# Nanobody substitutions against a bacterial four-helix bundle

The target is a bacterial four-helix bundle protein, or possibly one domain of it.

Target sequence: MGNYKELIVWQKSVDLVTDIYSCTKNFPKEELYSLTSQIRRSSISIPSNIAEGHSRRSQIDYLQFLKIARGSCAEFETQLIISKNLNYLNTDEFDHLSKKSEEIAKMLNALITKLQTNS

Starting nanobody: QVQLVETGGGLVQAGGSLRLSCAASGSISSIRYMGWFRQAPGKEREFVATIHVTFGDTYYADSVKGRFTISRDNGKNMVYLQMHSLKPEDTAIYYCAAGPTFLIRNAEGVAYWGQGTQVTVSS

Modelled complex:
Amino acid sequence: MGNYKELIVWQKSVDLVTDIYSCTKNFPKEELYSLTSQIRRSSISIPSNIAEGHSRRSQIDYLQFLKIARGSCAEFETQLIISKNLNYLNTDEFDHLSKKSEEIAKMLNALITKLQTNS
Amino acid sequence: QVQLVETGGGLVQAGGSLRLSCAASGSISSIRYMGWFRQAPGKEREFVATIHVTFGDTYYADSVKGRFTISRDNGKNMVYLQMHSLKPEDTAIYYCAAGPTFLIRNAEGVAYWGQGTQVTVSS
């Protein structure tokens, strides 16, 4: 079932992953199996967990996977800060990616709160 | 193949306003960002503003924040740069830019360029 593809938070999360792959192309080669791999994995986990939770069609499961997606946002944001501190990202790249990640996290928090309140 | 055509450049006095337009045509489905760069004489091309064509999120260089506004039409074919409070240092050739990645680095990641339109701000 493809209903999760209509979710704006999913769409924005997938778009964030596209930006991350573009930005990390220029990370040092020694990071390929370290920071590069880790930040790509955490970014992919965000839309993946949204989609999995939505597809399970249980509100309890959906809520659980949305919380996992929010945790992946925190891991991703941490890895963005590390990448900025190492000068792998310039200020404009960091501000752009951080702003998108914060928006996604706020959308996830709002959705989680709504489901908890209405259950 | 994407073609970008800029219009709206010209001569304006300091403190004045100008609106640039960019029309995109061709295979535009892969374009995620459109925006503006500028190049003053003797300088490298620099980022001005960019907009996400789907979500409408906007990003500005610090030098133009509060003075310039980037916008798009709902069809994703047109992007505008509304410029207010123009200064002589805004004098440059303004280039429309488009690509699949965000357009913030100095020309890196830009897939398509317009031919440019001259903006001249006299004191």

The site is mostly helical: one stretch of the target runs from Q11 to N26, and another runs from a loop at Y88–N90 through E103. It mixes acidic side chains with lysines, a histidine and some nonpolar surface. Numbering is sequential along each chain, rather than following an antibody scheme.

The interfaces are computer models, and their effects on binding are predicted, not measured. Each design is compared with the baseline, the best design up to that point, and every substitution is in the nanobody.

## The CDR loops and the helix around D15 and D19

F55R+T101Y+F102S is predicted to bind far worse than the starting design. In the baseline, F55 in CDR2 rests against target Q11, K12 and D15. In CDR3, T101 touches target S22, and F102 lies across D19, C23, E93, H96 and L97. The variant has no reliable pose, plausibly because both phenyl rings give way to polar side chains.

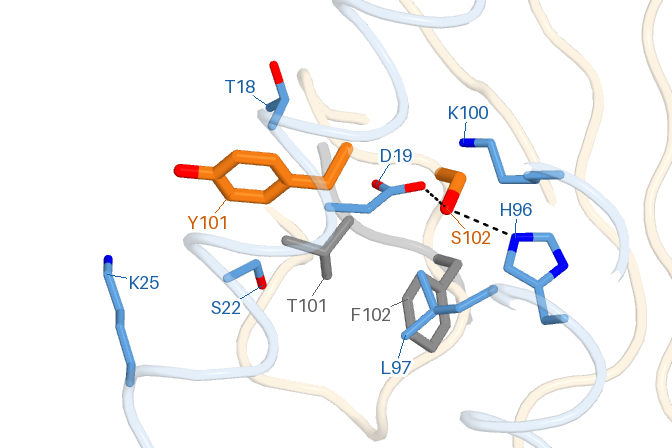
F102S and T101Y near target D19, S22, H96 and L97, with old side chains gray, new ones orange and target residues blue. Dashes in these pictures mark polar contacts in a single prediction; the text goes by what most predictions agree on, which may be fewer bonds.

For Y33G+T58R+R105H, the predicted effect is strongly negative, and the binding mode is uncertain. Y33 in CDR1 hydrogen-bonds to target D19, H96 and K100, linking both stretches of the site, which a glycine side chain cannot do. This is the likeliest loss, since T58 only grazes target K99 and R105 has no consistent partner.

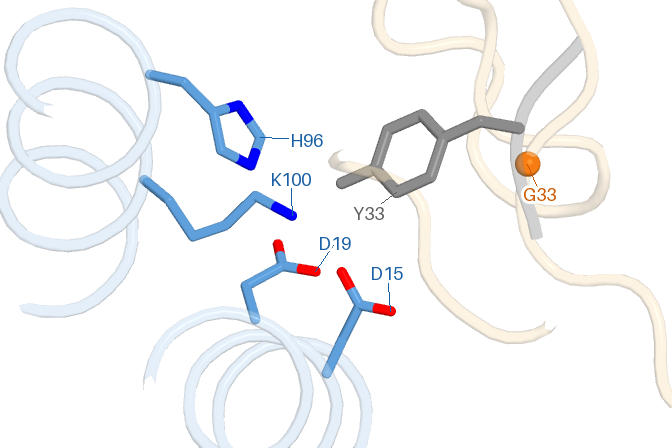
Y33G beside target D15, D19, H96 and K100.

F55P+T101I+R105Y is predicted to be very harmful. No dependable pose emerges, so the new contacts are unknown. Proline removes the aromatic ring at 55 and may bend CDR2, while isoleucine removes the hydroxyl at 101, near target S22.

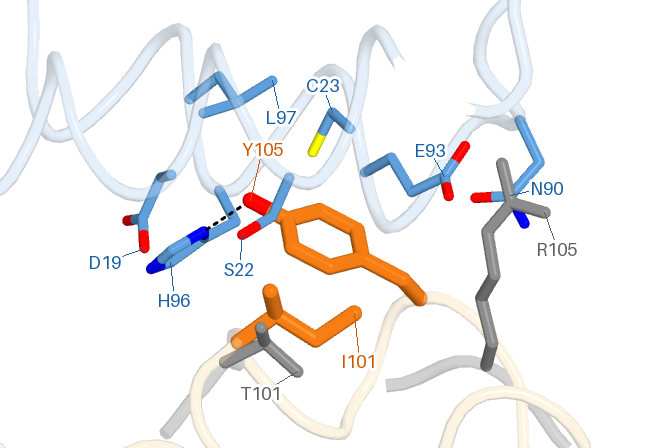
R105Y and T101I with target S22, N90, E93 and H96.

R32P+I104Y+R105H is also predicted to bind much worse, without settling into a clear pose. Only R32, in CDR1, has steady contacts to lose: it forms salt bridges with target D15 and D19, hydrogen-bonds to the D15 backbone and packs against T18. Proline offers neither the charge nor the reach.

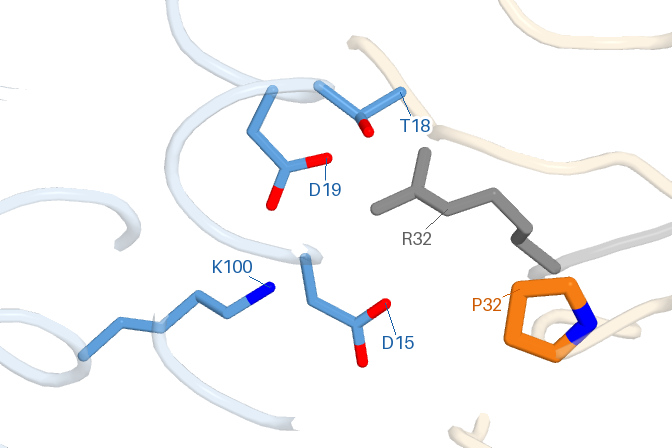
R32P near target D15, T18, D19 and K100.

The predicted effect of R32T+F55A+R105H is again heavily negative, leaving the placement unresolved. Threonine and alanine are much shorter than the residues they replace, so target D15 probably loses both a charge partner and an aromatic neighbor.

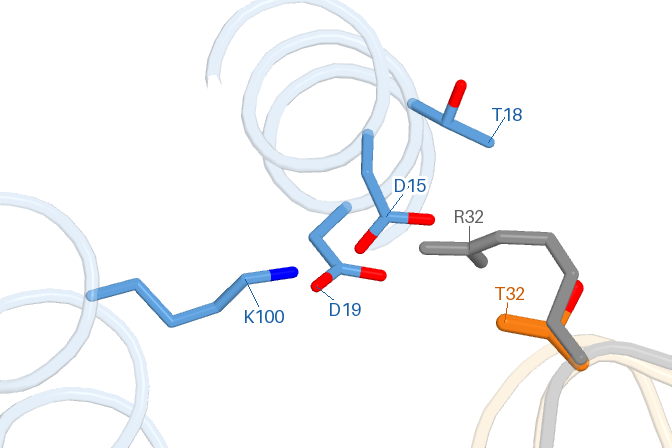
R32T overlaid on the baseline pose, near target D15, T18 and D19.

## The H96 face and its neighbors

D57Y+Y59I+L103F is predicted to be helpful and becomes the baseline. D57 in CDR2 has a salt bridge with target K12 but sits near the like-charged E103. Y57 instead hydrogen-bonds to E103 and packs against H96 and K100. I59 keeps the old tyrosine's packing on H96 without its hydrogen bond, and nanobody position 103 makes no steady contact either way. Trading repulsion for packing could explain the gain, though no substitution is tested alone.

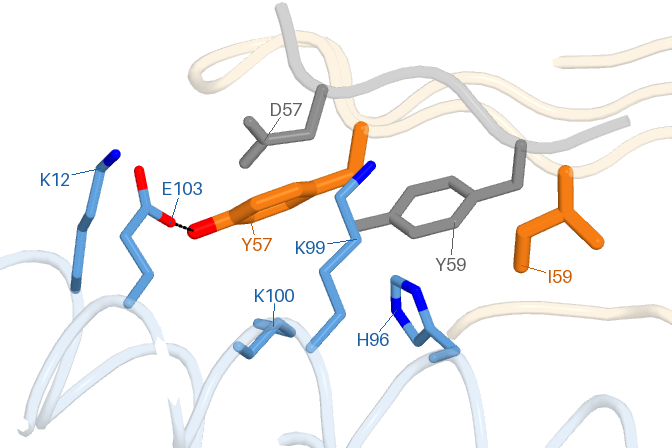
D57Y and Y59I with target K12, H96, K100 and E103.

R32K+Y33H+I59A is predicted to bind far worse than this new baseline. K32 keeps the positive charge yet holds none of arginine's contacts, suggesting that the guanidinium group's shape matters. H33 only brushes target D15 and D19, A59 loses H96, and the unchanged F102 loses its packing on E93.

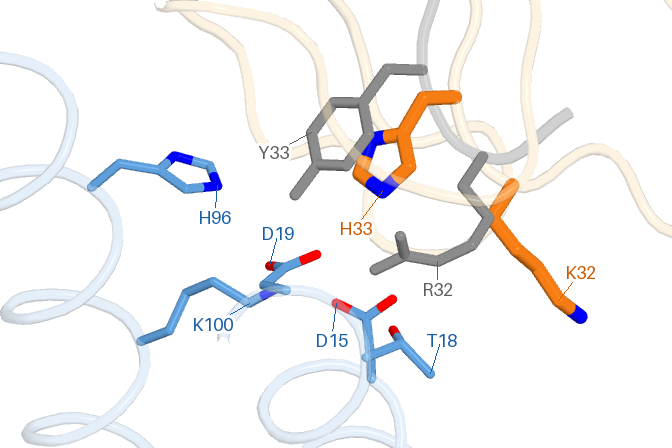
Y33H and R32K near target D15, D19, H96 and K100.

## CDR3 and the region around E93

With R105S+N106R+G109R, the predicted effect is positive, and all three carry forward. In the current baseline, R105 packs and forms a salt bridge with target E93. S105 gives that up and merely skims N90, but R106 and R109, at previously unengaged positions, each form a salt bridge with E93. R106 also packs against it, and nanobody I104 gains contact with H96. The added positive charge appears to suit this acidic patch.

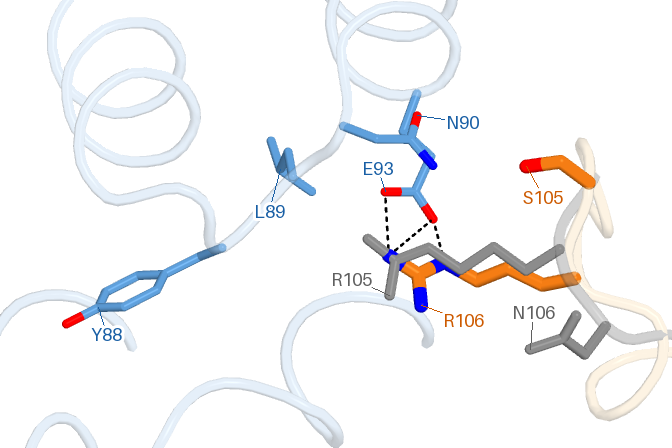
R105S and N106R beside target Y88, L89, N90 and E93.

F102M+S105H+A111D is predicted to bind better and replaces the baseline. Flexible M102 retains the phenylalanine's contacts except target C23, H105 packs and hydrogen-bonds with D92, and D111 has no steady partner. Nanobody I104 gains packing on E93 and a backbone hydrogen bond to N90.

There are costs: Y33 loses its H96 packing and K100 hydrogen bond, T101 leaves S22, and framework D62 approaches the like-charged target D92. The new CDR3 contacts may outweigh these.

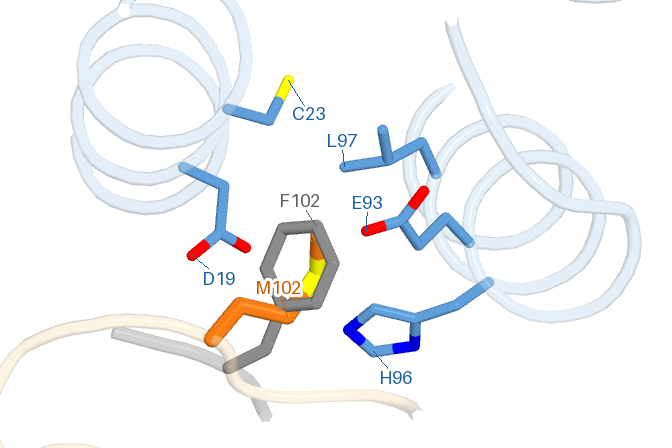
F102M among target D19, C23, E93, H96 and L97.

## Contacts spanning both helices

Y33D+F55L+Y57F is predicted to be severely harmful, with no trustworthy pose. Aspartate would put a negative charge where Y33 hydrogen-bonds to target D19. Leucine lacks the flat ring of F55, and F57 lacks the hydroxyl that bonds to target E103.

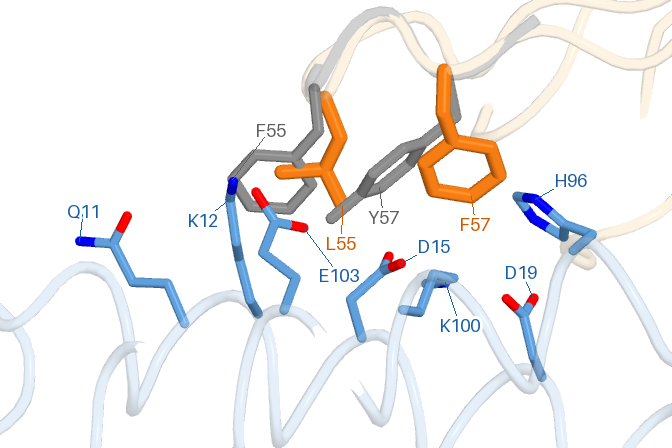
F55L and Y57F overlaid on the baseline pose, near target K12, D15, H96 and E103.

R32D+F55V+Y57W is predicted to bind much worse, and its pose is likewise uncertain. Reversing the charge at 32 would be expected to repel target D15 and D19. Valine shrinks the packing surface at 55, while tryptophan may not reproduce Y57's fit against target H96, K100 and E103.

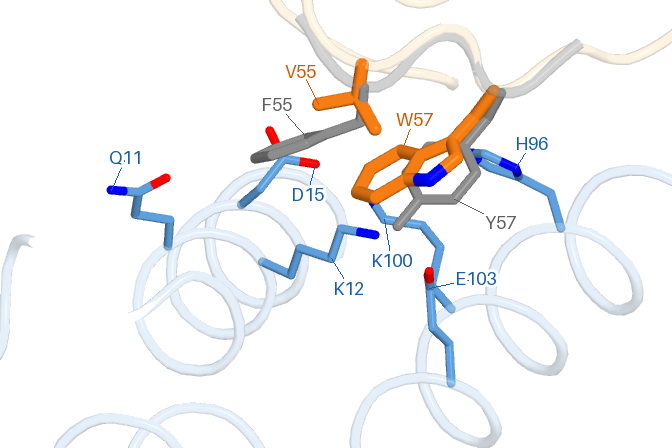
Y57W and F55V overlaid on the baseline pose, near target K12, D15, K100 and E103.

For Y33D+I59L+I104T, the predicted effect is sharply negative. D33 faces the like-charged target D19, and the tyrosine's hydrogen bonds are gone. L59 packs on D92 instead of H96. T104 scarcely reaches E93, whereas I104 packs on D92, E93 and H96 and bonds to N90 through its backbone. Nanobody R106 also loses its E93 packing, and new contacts from T101 to S22 and R106 to N26 apparently do not compensate.

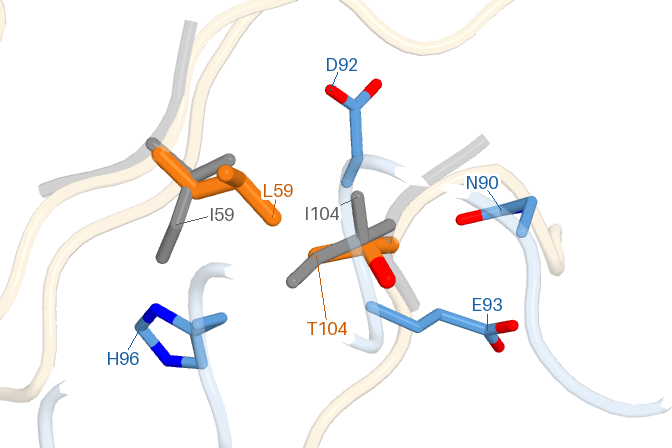
I104T and I59L with target N90, D92, E93 and H96.

Y33R+F55Y+I59T is predicted to be very harmful. R33 forms a salt bridge with target D19 but lies near positive K100 and loses the H96 hydrogen bond. Y55 keeps K12 and D15 but not Q11, and T59 hardly meets H96. Nanobody M102 also loses H96, and R32 loses its bond to the D15 backbone. The new salt bridge seems a poor trade for this looser fit.

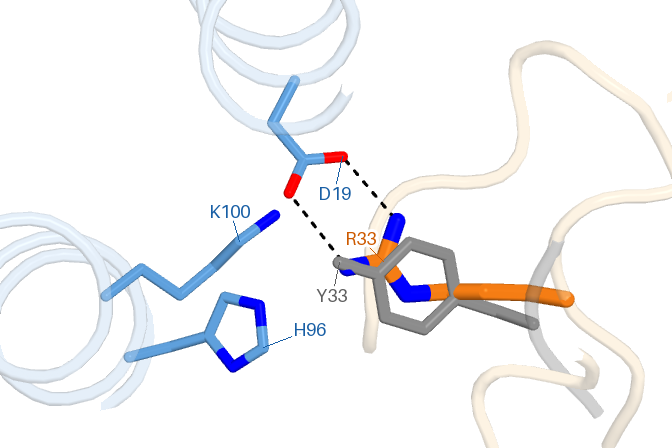
Y33R beside target D19, H96 and K100.

R32S+Y57S+R109D is predicted to bind far worse and yields no convincing pose. The serines are probably too short to replace R32 and Y57. In the baseline, R109 packs on target C23, hydrogen-bonds to N26 and pairs with E93, which aspartate would tend to repel.

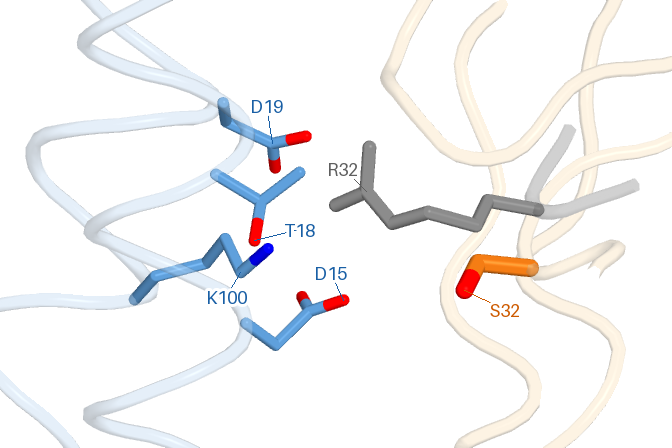
R32S near target D15, T18, D19 and K100.

Y33R+F55Y+I59L has a strongly negative predicted effect, with no clear pose to interpret. It differs from Y33R+F55Y+I59T only at 59, so restoring a hydrophobic side chain there, at least as leucine, does not rescue the other two substitutions.

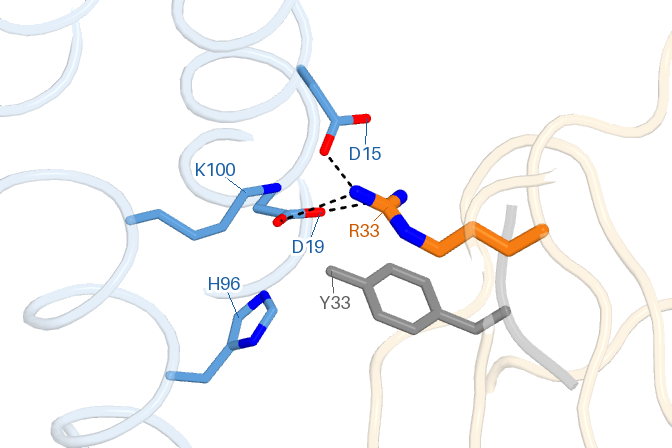
Y33R with target D15, D19, H96 and K100.

## What the target wants from a binder

The best design carries D57Y+Y59I+F102M+L103F+R105H+N106R+G109R+A111D. It is predicted to bind far better than the start, with a confidently modelled interface.

Final nanobody: QVQLVETGGGLVQAGGSLRLSCAASGSISSIRYMGWFRQAPGKEREFVATIHVTFGYTIYADSVKGRFTISRDNGKNMVYLQMHSLKPEDTAIYYCAAGPTMFIHRAERVDYWGQGTQVTVSS

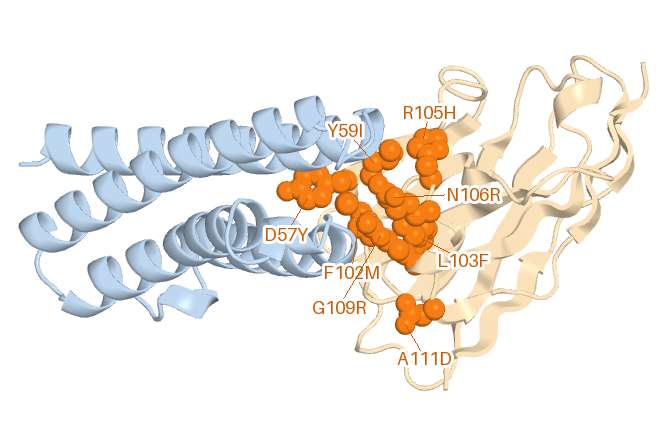
The final complex, with the target pale blue, the nanobody pale orange and side chains that differ from the start as orange spheres.

Facing target D15 and D19, the predictions favor arginine at 32, tyrosine at 33 and phenylalanine at 55, alongside the untested H52, which hydrogen-bonds to D15. Every design predicted to bind worse changes at least one of 32, 33 and 55, although always with other substitutions, so individual effects remain inferences.

Around target H96, they favor nonpolar packing from I59, M102 and I104, plus Y57, whose hydroxyl reaches E103. The target's acidic D92 and E93 suit hydrogen-bond donors and positive charge, supplied by H105, R106, R109 and framework K65. The contacts show no clear role for nanobody F103 or D111.

The predictions argue against putting acidic side chains opposite the target's carboxylates, shrinking the packing residues, or assuming that a similar residue, such as lysine for R32, will keep the same contacts.